# A helical minibinder against a schistosome actin depolymerizing factor-like protein

A methionine projects from a helix in the middle of this site, offering a flexible, nonpolar side chain among threonines and charged residues. It belongs to our target, the actin depolymerizing factor-like protein from Schistosomatidae. All the structures and binding outcomes here come from computation, and none has been measured.

Target sequence: MSSGITPTDECEIHYNALKMNKVYRYILFTITGSKIDVMKKAKRDSSFQDFIDDLIQLKDSGCYAVIDYEGEGVKGSNLIFVSWVPDKATTRMKMLYASSREHLKARFQGLKGDLQADDISEVTESALASKAKEKSISY

Starting minibinder, 75 residues: SLKEEIKNTIKQLPDAEEFVLEKYAEADELIAKSGVKDKEKERRRIHGFYFNIFLKVYNKELKKLIRLIEEYKNQ

Modelled complex:
Amino acid sequence: MSSGITPTDECEIHYNALKMNKVYRYILFTITGSKIDVMKKAKRDSSFQDFIDDLIQLKDSGCYAVIDYEGEGVKGSNLIFVSWVPDKATTRMKMLYASSREHLKARFQGLKGDLQADDISEVTESALASKAKEKSISY
Amino acid sequence: SLKEEIKNTIKQLPDAEEFVLEKYAEADELIAKSGVKDKEKERRRIHGFYFNIFLKVYNKELKKLIRLIEEYKNQ
């Protein structure tokens, strides 16, 4: 059952553009009202530090993200789903992001990993690489 | 300030309860209109989902509050 928070079609459209055509390095999504919307489409030449800087600017709110990790220790393109729900986010926002994440992920085929973070120190290239190789409990 | 952080954390606890009760009411309405065979089973499943999210968030806020109070006592 959907909770009344639904992803817009733009979420899936831009995810598939990233996945199939590699037009972005990462995409940020936010919950706005009753919808999950695309907030940012980062150019393919964006750096990992650009991603970190974007998350830091959201330290009072949060977001979801998909980032294509192509670094050391993994083969090729690896699409990692990130839930950034920082400790300073309101309790309502924490619960909204927790309850809505699977609804958004259901629109995305081919994710390699899933990283949940409430502190920026958890968002590292090694963490992304680890999630790309990890077999999740829920397969 | 530490005192302000404590006040803000206390305010977050009723908000968690309010969210869950809101989601219970929404789910109960949708289930009532649905064609599911066992409405009580579906209700328990959905209520359990939101209750588990509530517990995780509520417990984290409580642990934060306890830590903040200990820090305040040690000033």
């Amino acid at each position: 059952m959907s909770s009344g928070i639904t992803p817009t079609d733009e979420c899936e459209i831009h995810y598939n553009a990233l996945k199939m055509n590699k037009v972005y390095r990462y995409i940020l999504f936010t919950i706005t009202g009753s919808k999950i919307d695309v907030m940012k489409k980062a150019k393919r030449d964006s750096s990992f530090q650009d991603f970190i800087d974007d998350l830091i600017q959201l330290k009072d709110s949060g977001c979801y993200a998909v980032i294509d990790y192509e670094g050391e220790g993994v083969k090729g393109s690896n699409l990692i789903f990130v839930s950034w729900v920082p400790d300073k986010a309101t309790t309502r926002m924490k619960m909204l992001y927790a309850s809505s994440r699977e609804h958004l992920k259901a629109r995305f085929q081919g994710l390699k990993g899933d990283l949940q973070a409430d502190d920026i120190s958890e968002v590292t290239e090694s963490a992304l690489a680890s999630k790309a190789k990890e077999k999740s409990i829920s397969y | 300030s530490l005192k302000e952080e404590i006040k803000n954390t206390i305010k977050q606890l009723p908000d968690a309860e309010e969210f869950v009760l809101e989601k219970y009411a929404e789910a109960d309405e949708l289930i009532a209109k649905s064609g599911v065979k066992d409405k009580e089973k579906e209700r328990r499943r959905i209520h359990g989902f939101y209750f588990n999210i509530f517990l995780k968030v509520y417990n984290k806020e409580l642990k934060k509050l306890i830590r903040l109070i200990e820090e305040y006592k040690n000033q």

That methionine is M95, on a target helix that also presents T91, R92, K94, L96, A98 and S99. Nearby loops supply D87, T90, D118 and the N-terminal M1, S2 and S3. The binder meets this surface with its first and second helices. Each variant adds a mutation to the current lead, initially the starting design, and is judged against it.

## Helix 1, opposite the target's methionines

For L30Y, computed binding to the target is essentially unaltered. The binder's L30, on helix 1, rests against the target's M1, whereas tyrosine only grazes it. Chain ends are often mobile, so this contact may be worth little. Leucine stays.

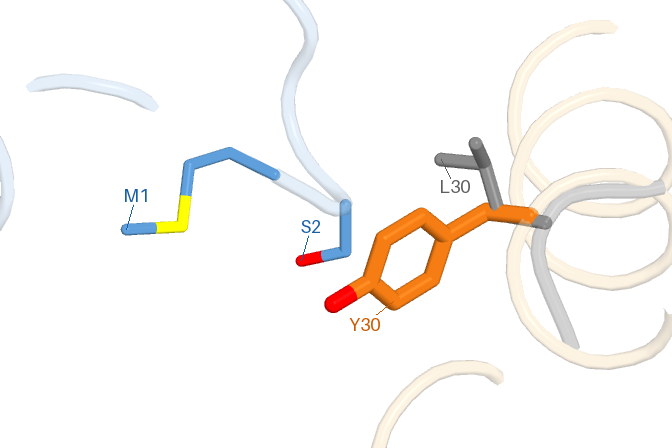
L30Y beside target M1 and S2, with the old side chain in gray, the new one in orange and target residues in blue. The close-ups each come from a single predicted structure, whose polar contacts are dashed; a bond that most other predictions lack is treated as absent in the text.

The F19I variant's predicted affinity probably sinks below that of the current lead. From helix 1, the binder's F19 spreads over target R92, M95 and L96. Isoleucine keeps R92 and M95 but trades L96 for T91, while binder K64 picks up target D87. A flat ring plausibly covers this patch better than a short, branched side chain, and phenylalanine is retained.

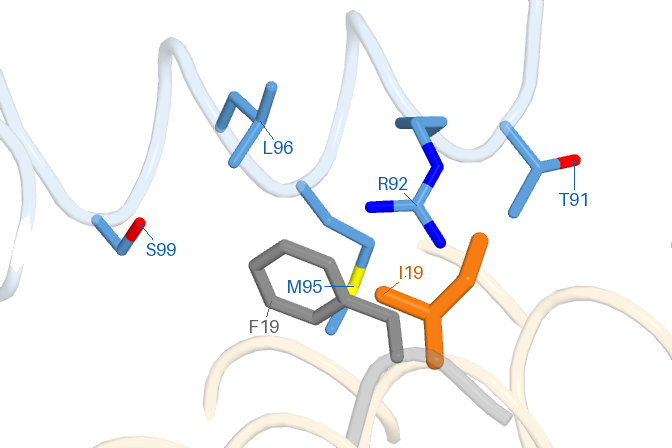
F19I with target T91, R92, M95, L96 and S99.

## The D87 edge and positions off the interface

With K64Y, modelled affinity improves, and this variant becomes the current lead. On binder helix 2, lysine hardly reaches the target's D87 despite their opposite charges. Tyrosine lies against it, perhaps because a ring offers a broader, less mobile surface.

Other shifts may contribute. Binder Q12 moves its packing from target T91 to T90, binder D15 meets T91, and binder Y50 hydrogen-bonds to the target's S2 backbone. Binder E61 is no longer close to the like-charged D87, though binder F54 loses touch with M95.

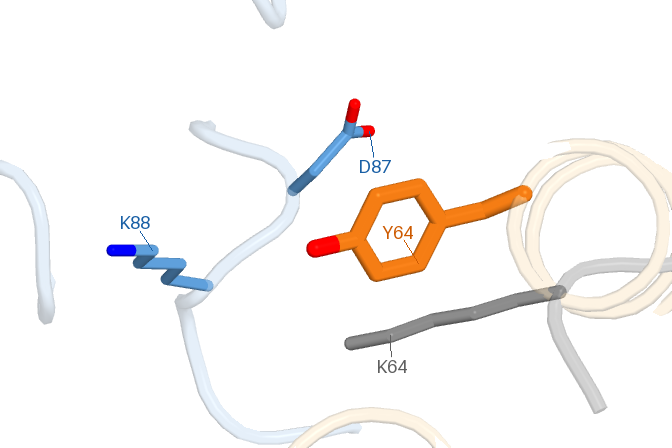
K64Y with target D87 and K88.

L55K appears to have no effect on predicted binding and is not kept. Neither side chain at this helix 2 position makes lasting contact with the target. Elsewhere, binder A16 gains contact with target M95, the binder's Q12 backbone loses its hydrogen bond to T91, and binder Y50 loses its packing against S3, with no evident net consequence.

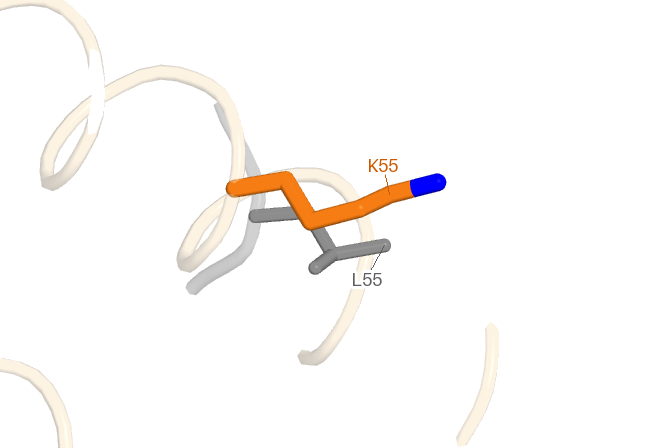
L55K, with no target residue near enough to draw.

P14E is predicted to be favorable for binding, and it joins K64Y in the current lead. Neither proline nor glutamate engages the target steadily from this spot on helix 1, so the benefit is presumably indirect. Proline lacks the amide hydrogen that a regular helix uses, and replacing it may let the helices settle better.

The interface does rearrange. Binder F54 regains target M95, binder V57 contacts T91, and binder K60 forms a salt bridge with D87. In exchange, binder D15 leaves T91, and binder E61 loses its hydrogen bond to T91 and its packing against K94.

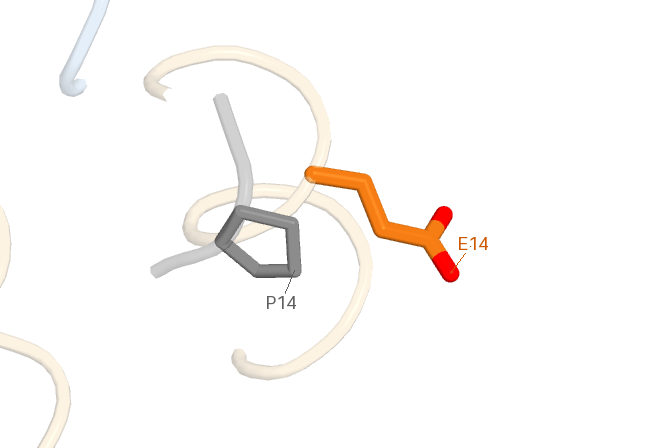
P14E, with no target residue within drawing range.

## Helix 2, opposite S99 and the N-terminus

For I53E, computed binding is far weaker. The binder's I53 sits in the middle of the helix 2 binding face, against target M95, A98 and S99. With glutamate, the binder cannot be placed reliably, so there are no new contacts to read. The likely trouble is losing nonpolar packing while burying a charge with no partner. Isoleucine stays.

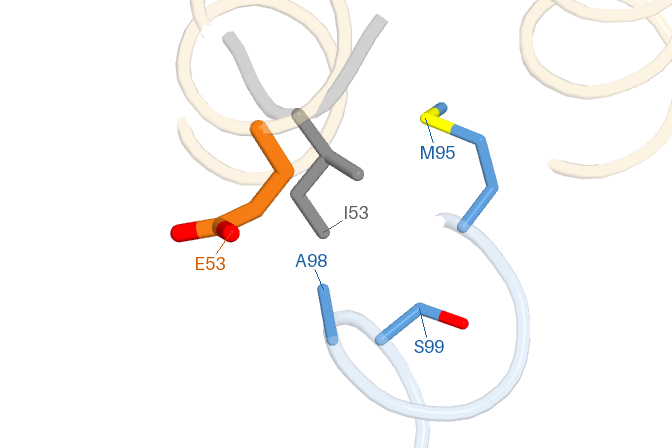
I53E with target M95, A98 and S99.

The E42W variant's modelled affinity probably stays level with the current lead, which is unchanged. The binder's E42, early in helix 2, just brushes target M1, and tryptophan finds no persistent contact at all. A large hydrophobic ring seems to add nothing without a surface to lie on.

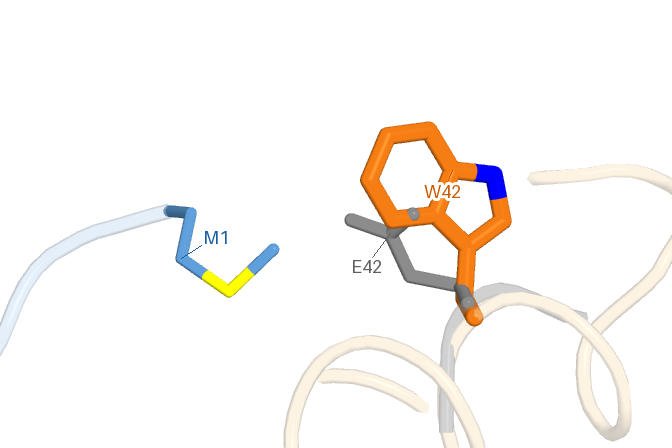
E42W with target M1.

With F49Q, predicted affinity declines, so the mutation is dropped. The binder's F49 leans from helix 2 onto target S99, and glutamine fails to hold that contact. Serine might look like a natural partner for an amide, but the useful interaction here seems to be coverage by a broad nonpolar face.

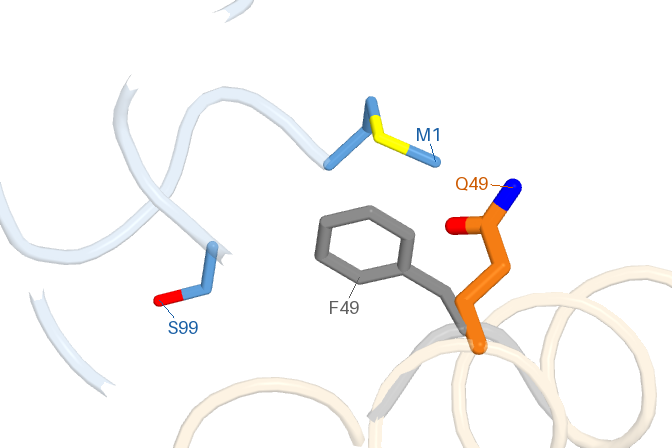
F49Q with target M1 and S99.

## Helix 1 at T90 and T91

Q12E appears to leave modelled binding unchanged, and glutamine remains. The binder's Q12 lies against target T90 and hydrogen-bonds to the side chain and backbone of T91, with its own backbone also bonding to T91. Glutamate reproduces the whole arrangement. It has the same reach and also carries an accepting oxygen, which suits the exposed backbone amides typical of the start of a helix.

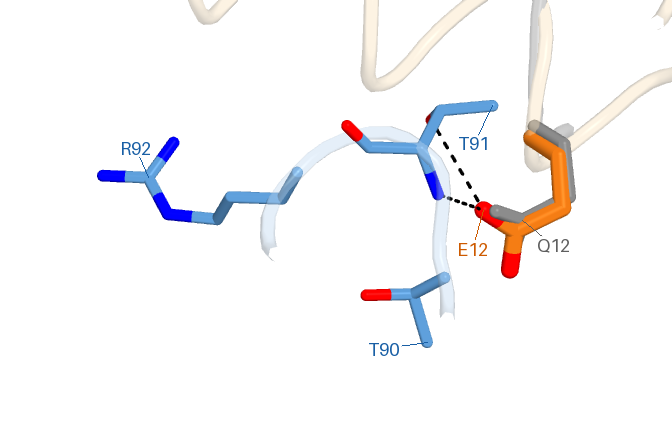
Q12E with target T90, T91 and R92.

Q12K is predicted to be strongly unfavorable for binding and is discarded. Lysine only skims target T91, giving up the hydrogen bonds and the T90 contact, plausibly because its ammonium group cannot act as an acceptor. Across on helix 2, binder V57 loses target T91 and K94, and binder E61 loses T91. Binder D15 does gain T91, but binder K23 ends up near the target's similarly charged R92.

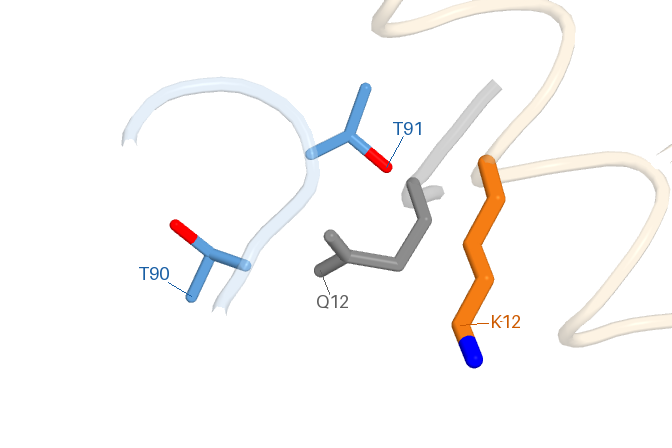
Q12K with target T90 and T91.

For A16T, computed binding is much weaker, and alanine stays. The binder's A16, a turn along helix 1 from Q12, makes only glancing contact with target T91 and M95. The threonine variant yields no trustworthy bound structure. Alanine may occupy a space too tight for a branched side chain, so light contact need not mean spare room.

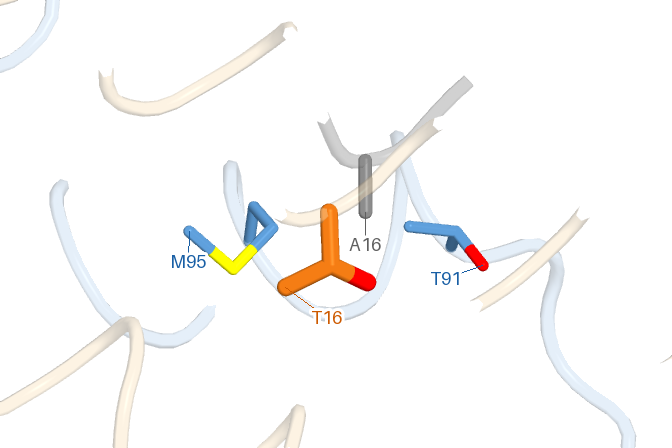
A16T with target T91 and M95.

## The aspartates and the central target helix

The K60Y variant's predicted affinity probably falls below that of the current lead. From helix 2, the binder's K60 forms salt bridges with target D87 and D118. Tyrosine rests against D87 but loses D118 and cannot pair charges with either. Positive charge seems to matter here, although the same substitution is favored at binder position 64. Lysine is kept.

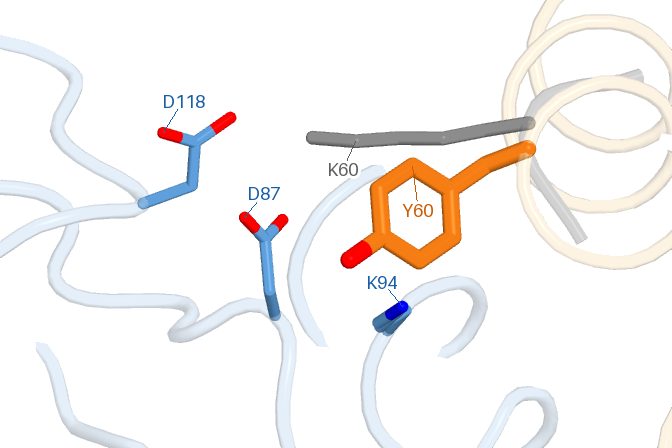
K60Y with target D87, K94 and D118.

With I53T, modelled affinity declines sharply, and the current lead stands. Threonine is branched like isoleucine but smaller and polar. It keeps target M95 while losing A98 and S99, and new packing of binder Q12 against T91 does not compensate. Together with I53E, this suggests that the position needs enough nonpolar bulk to span the patch.

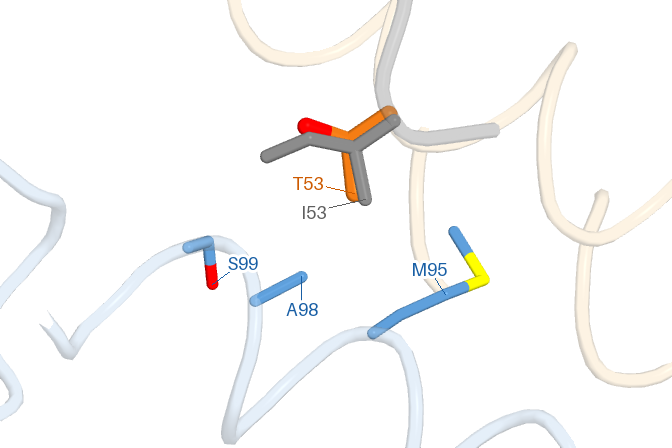
I53T with target M95, A98 and S99.

Q12T appears to impair predicted binding severely and is not kept. Threonine has only a faint contact with target T91, without glutamine's hydrogen bonds or its packing against T90. As with lysine, binder V57 loses T91 and K94, and binder E61 loses T91. Threonine can accept a hydrogen bond, so its shortcoming is probably reach.

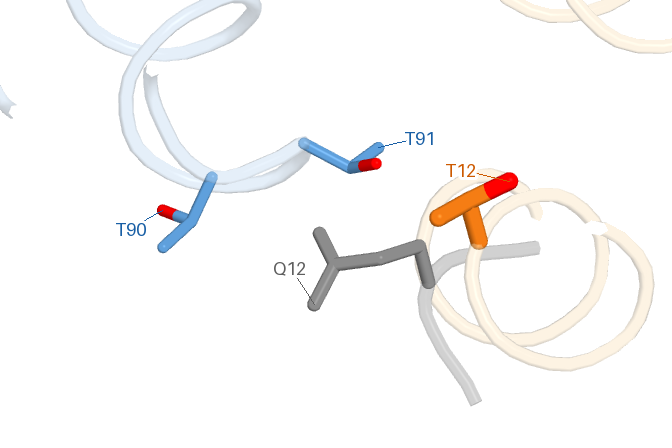
Q12T with target T90 and T91.

## Helix 1 beside S3 and R92

K23Q is expected to be neutral for binding, so lysine remains. The binder's K23 hydrogen-bonds to the backbone of target S3, which glutamine scarcely reaches. Meanwhile, binder D15 gains contact with target R92. An exposed hydrogen bond competes with water, so the one lost may contribute little, or the new contact may offset it.

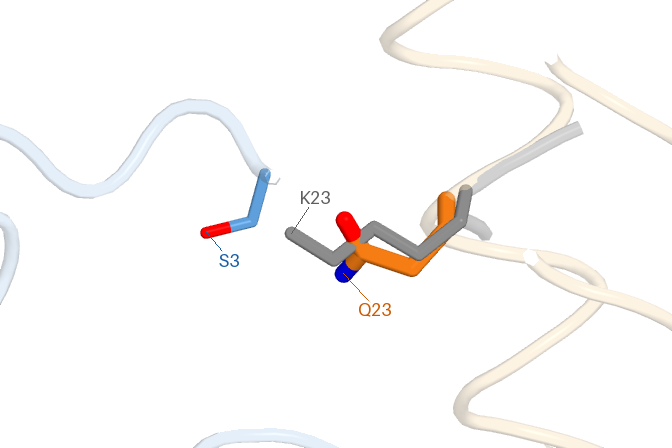
K23Q with target S3.

For F19H, computed binding is about the same, and the current lead keeps phenylalanine. Histidine covers target R92, M95 and L96 just as F19 does. R92 also gains contact with binder D15 and a salt bridge with binder E18, while binder Y50 loses its hydrogen bond to the S3 backbone. Set beside F19I, this suggests that a flat ring matters more here than hydrophobicity alone.

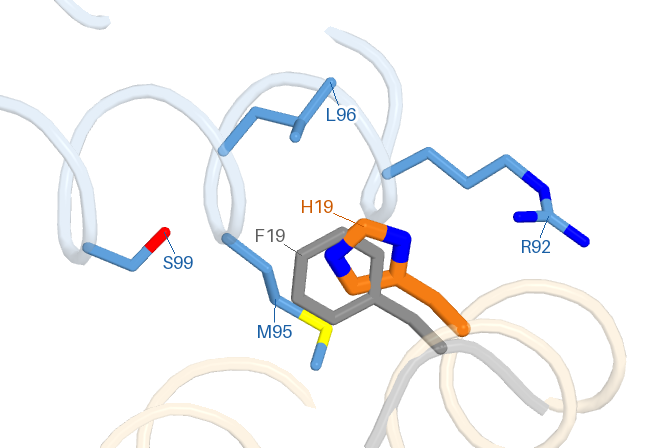
F19H with target R92, M95, L96 and S99.

## Between T91 and M95

The V57T variant's predicted affinity probably sinks far below that of the current lead, and valine stays. The binder's V57, on helix 2, nestles among target T91, K94 and M95. Threonine keeps T91 and M95 but loses K94. Binder F54 also comes away from M95, while binder Q12 gains packing against T91. Swapping a methyl for a hydroxyl hardly changes the shape, so the likely cost is a polar group in a sheltered, nonpolar spot.

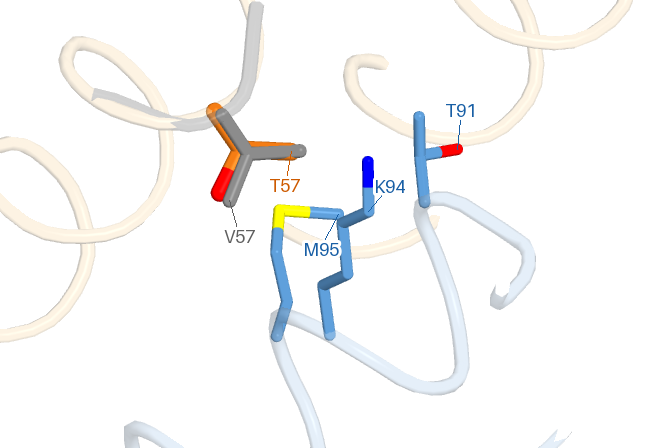
V57T with target T91, K94 and M95.

With A16F, modelled affinity declines steeply, and the mutation is rejected. Phenylalanine presses against target T91 and M95, which alanine only grazes, and binder F49 and Y50 gain contacts with target S2 and M95, respectively. However, binder Q12 loses a hydrogen bond to T91, binder I46 leaves M1, and Y50 loses its bond to the S3 backbone. The ring probably wedges the binder out of position, consistent with the crowding inferred for A16T.

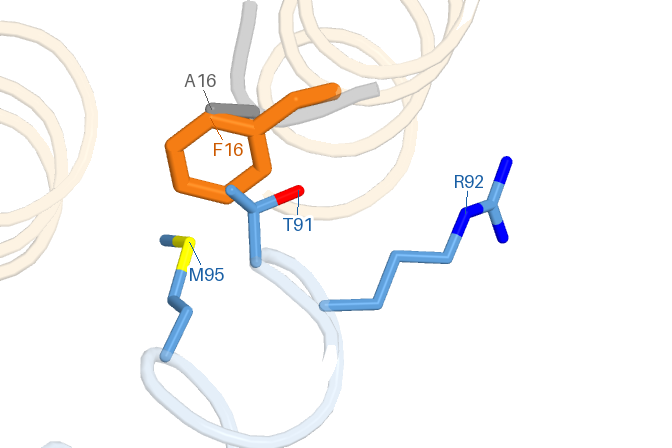
A16F with target T91, R92 and M95.

## The interface as a whole

The best design overall carries P14E and K64Y, and it is predicted to bind far better than the starting design, with a confidently modelled interface.

Final sequence: SLKEEIKNTIKQLEDAEEFVLEKYAEADELIAKSGVKDKEKERRRIHGFYFNIFLKVYNKELKYLIRLIEEYKNQ

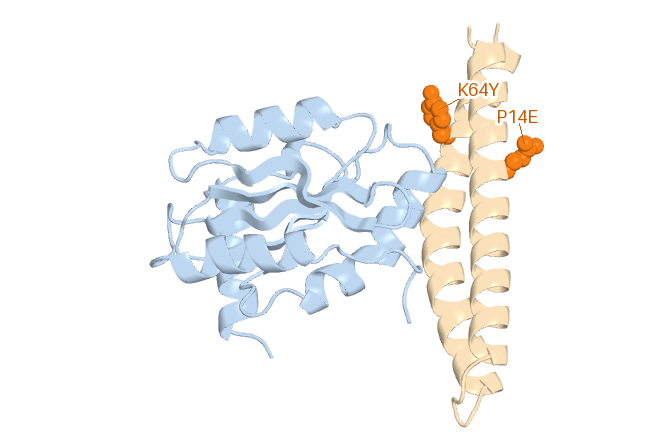
The whole final complex, with the target in pale blue, the binder in pale orange and the side chains changed by P14E and K64Y as orange spheres.

The predictions favor a nonpolar core around the target's M95. Binder I53 and V57 supply it, and the polar replacements tried there are very costly. Beside them, binder position 19 does best with a flat ring, either phenylalanine or histidine, and position 49 prefers phenylalanine to glutamine over target S99. Position 16 is best left as small as alanine.

Around that core, the predictions favor glutamine or glutamate at binder position 12, long enough to hydrogen-bond with target T91. They also favor lysine at 60 between target D87 and D118, tyrosine at 64 against D87, and glutamate over proline at 14 within helix 1. The changes tried at binder positions 23, 30 and 42, near the target's N-terminus, make little difference.

For predicted affinity, the main things to avoid are polarity at binder positions 53 and 57, added bulk at 16, and a short or positively charged side chain at 12.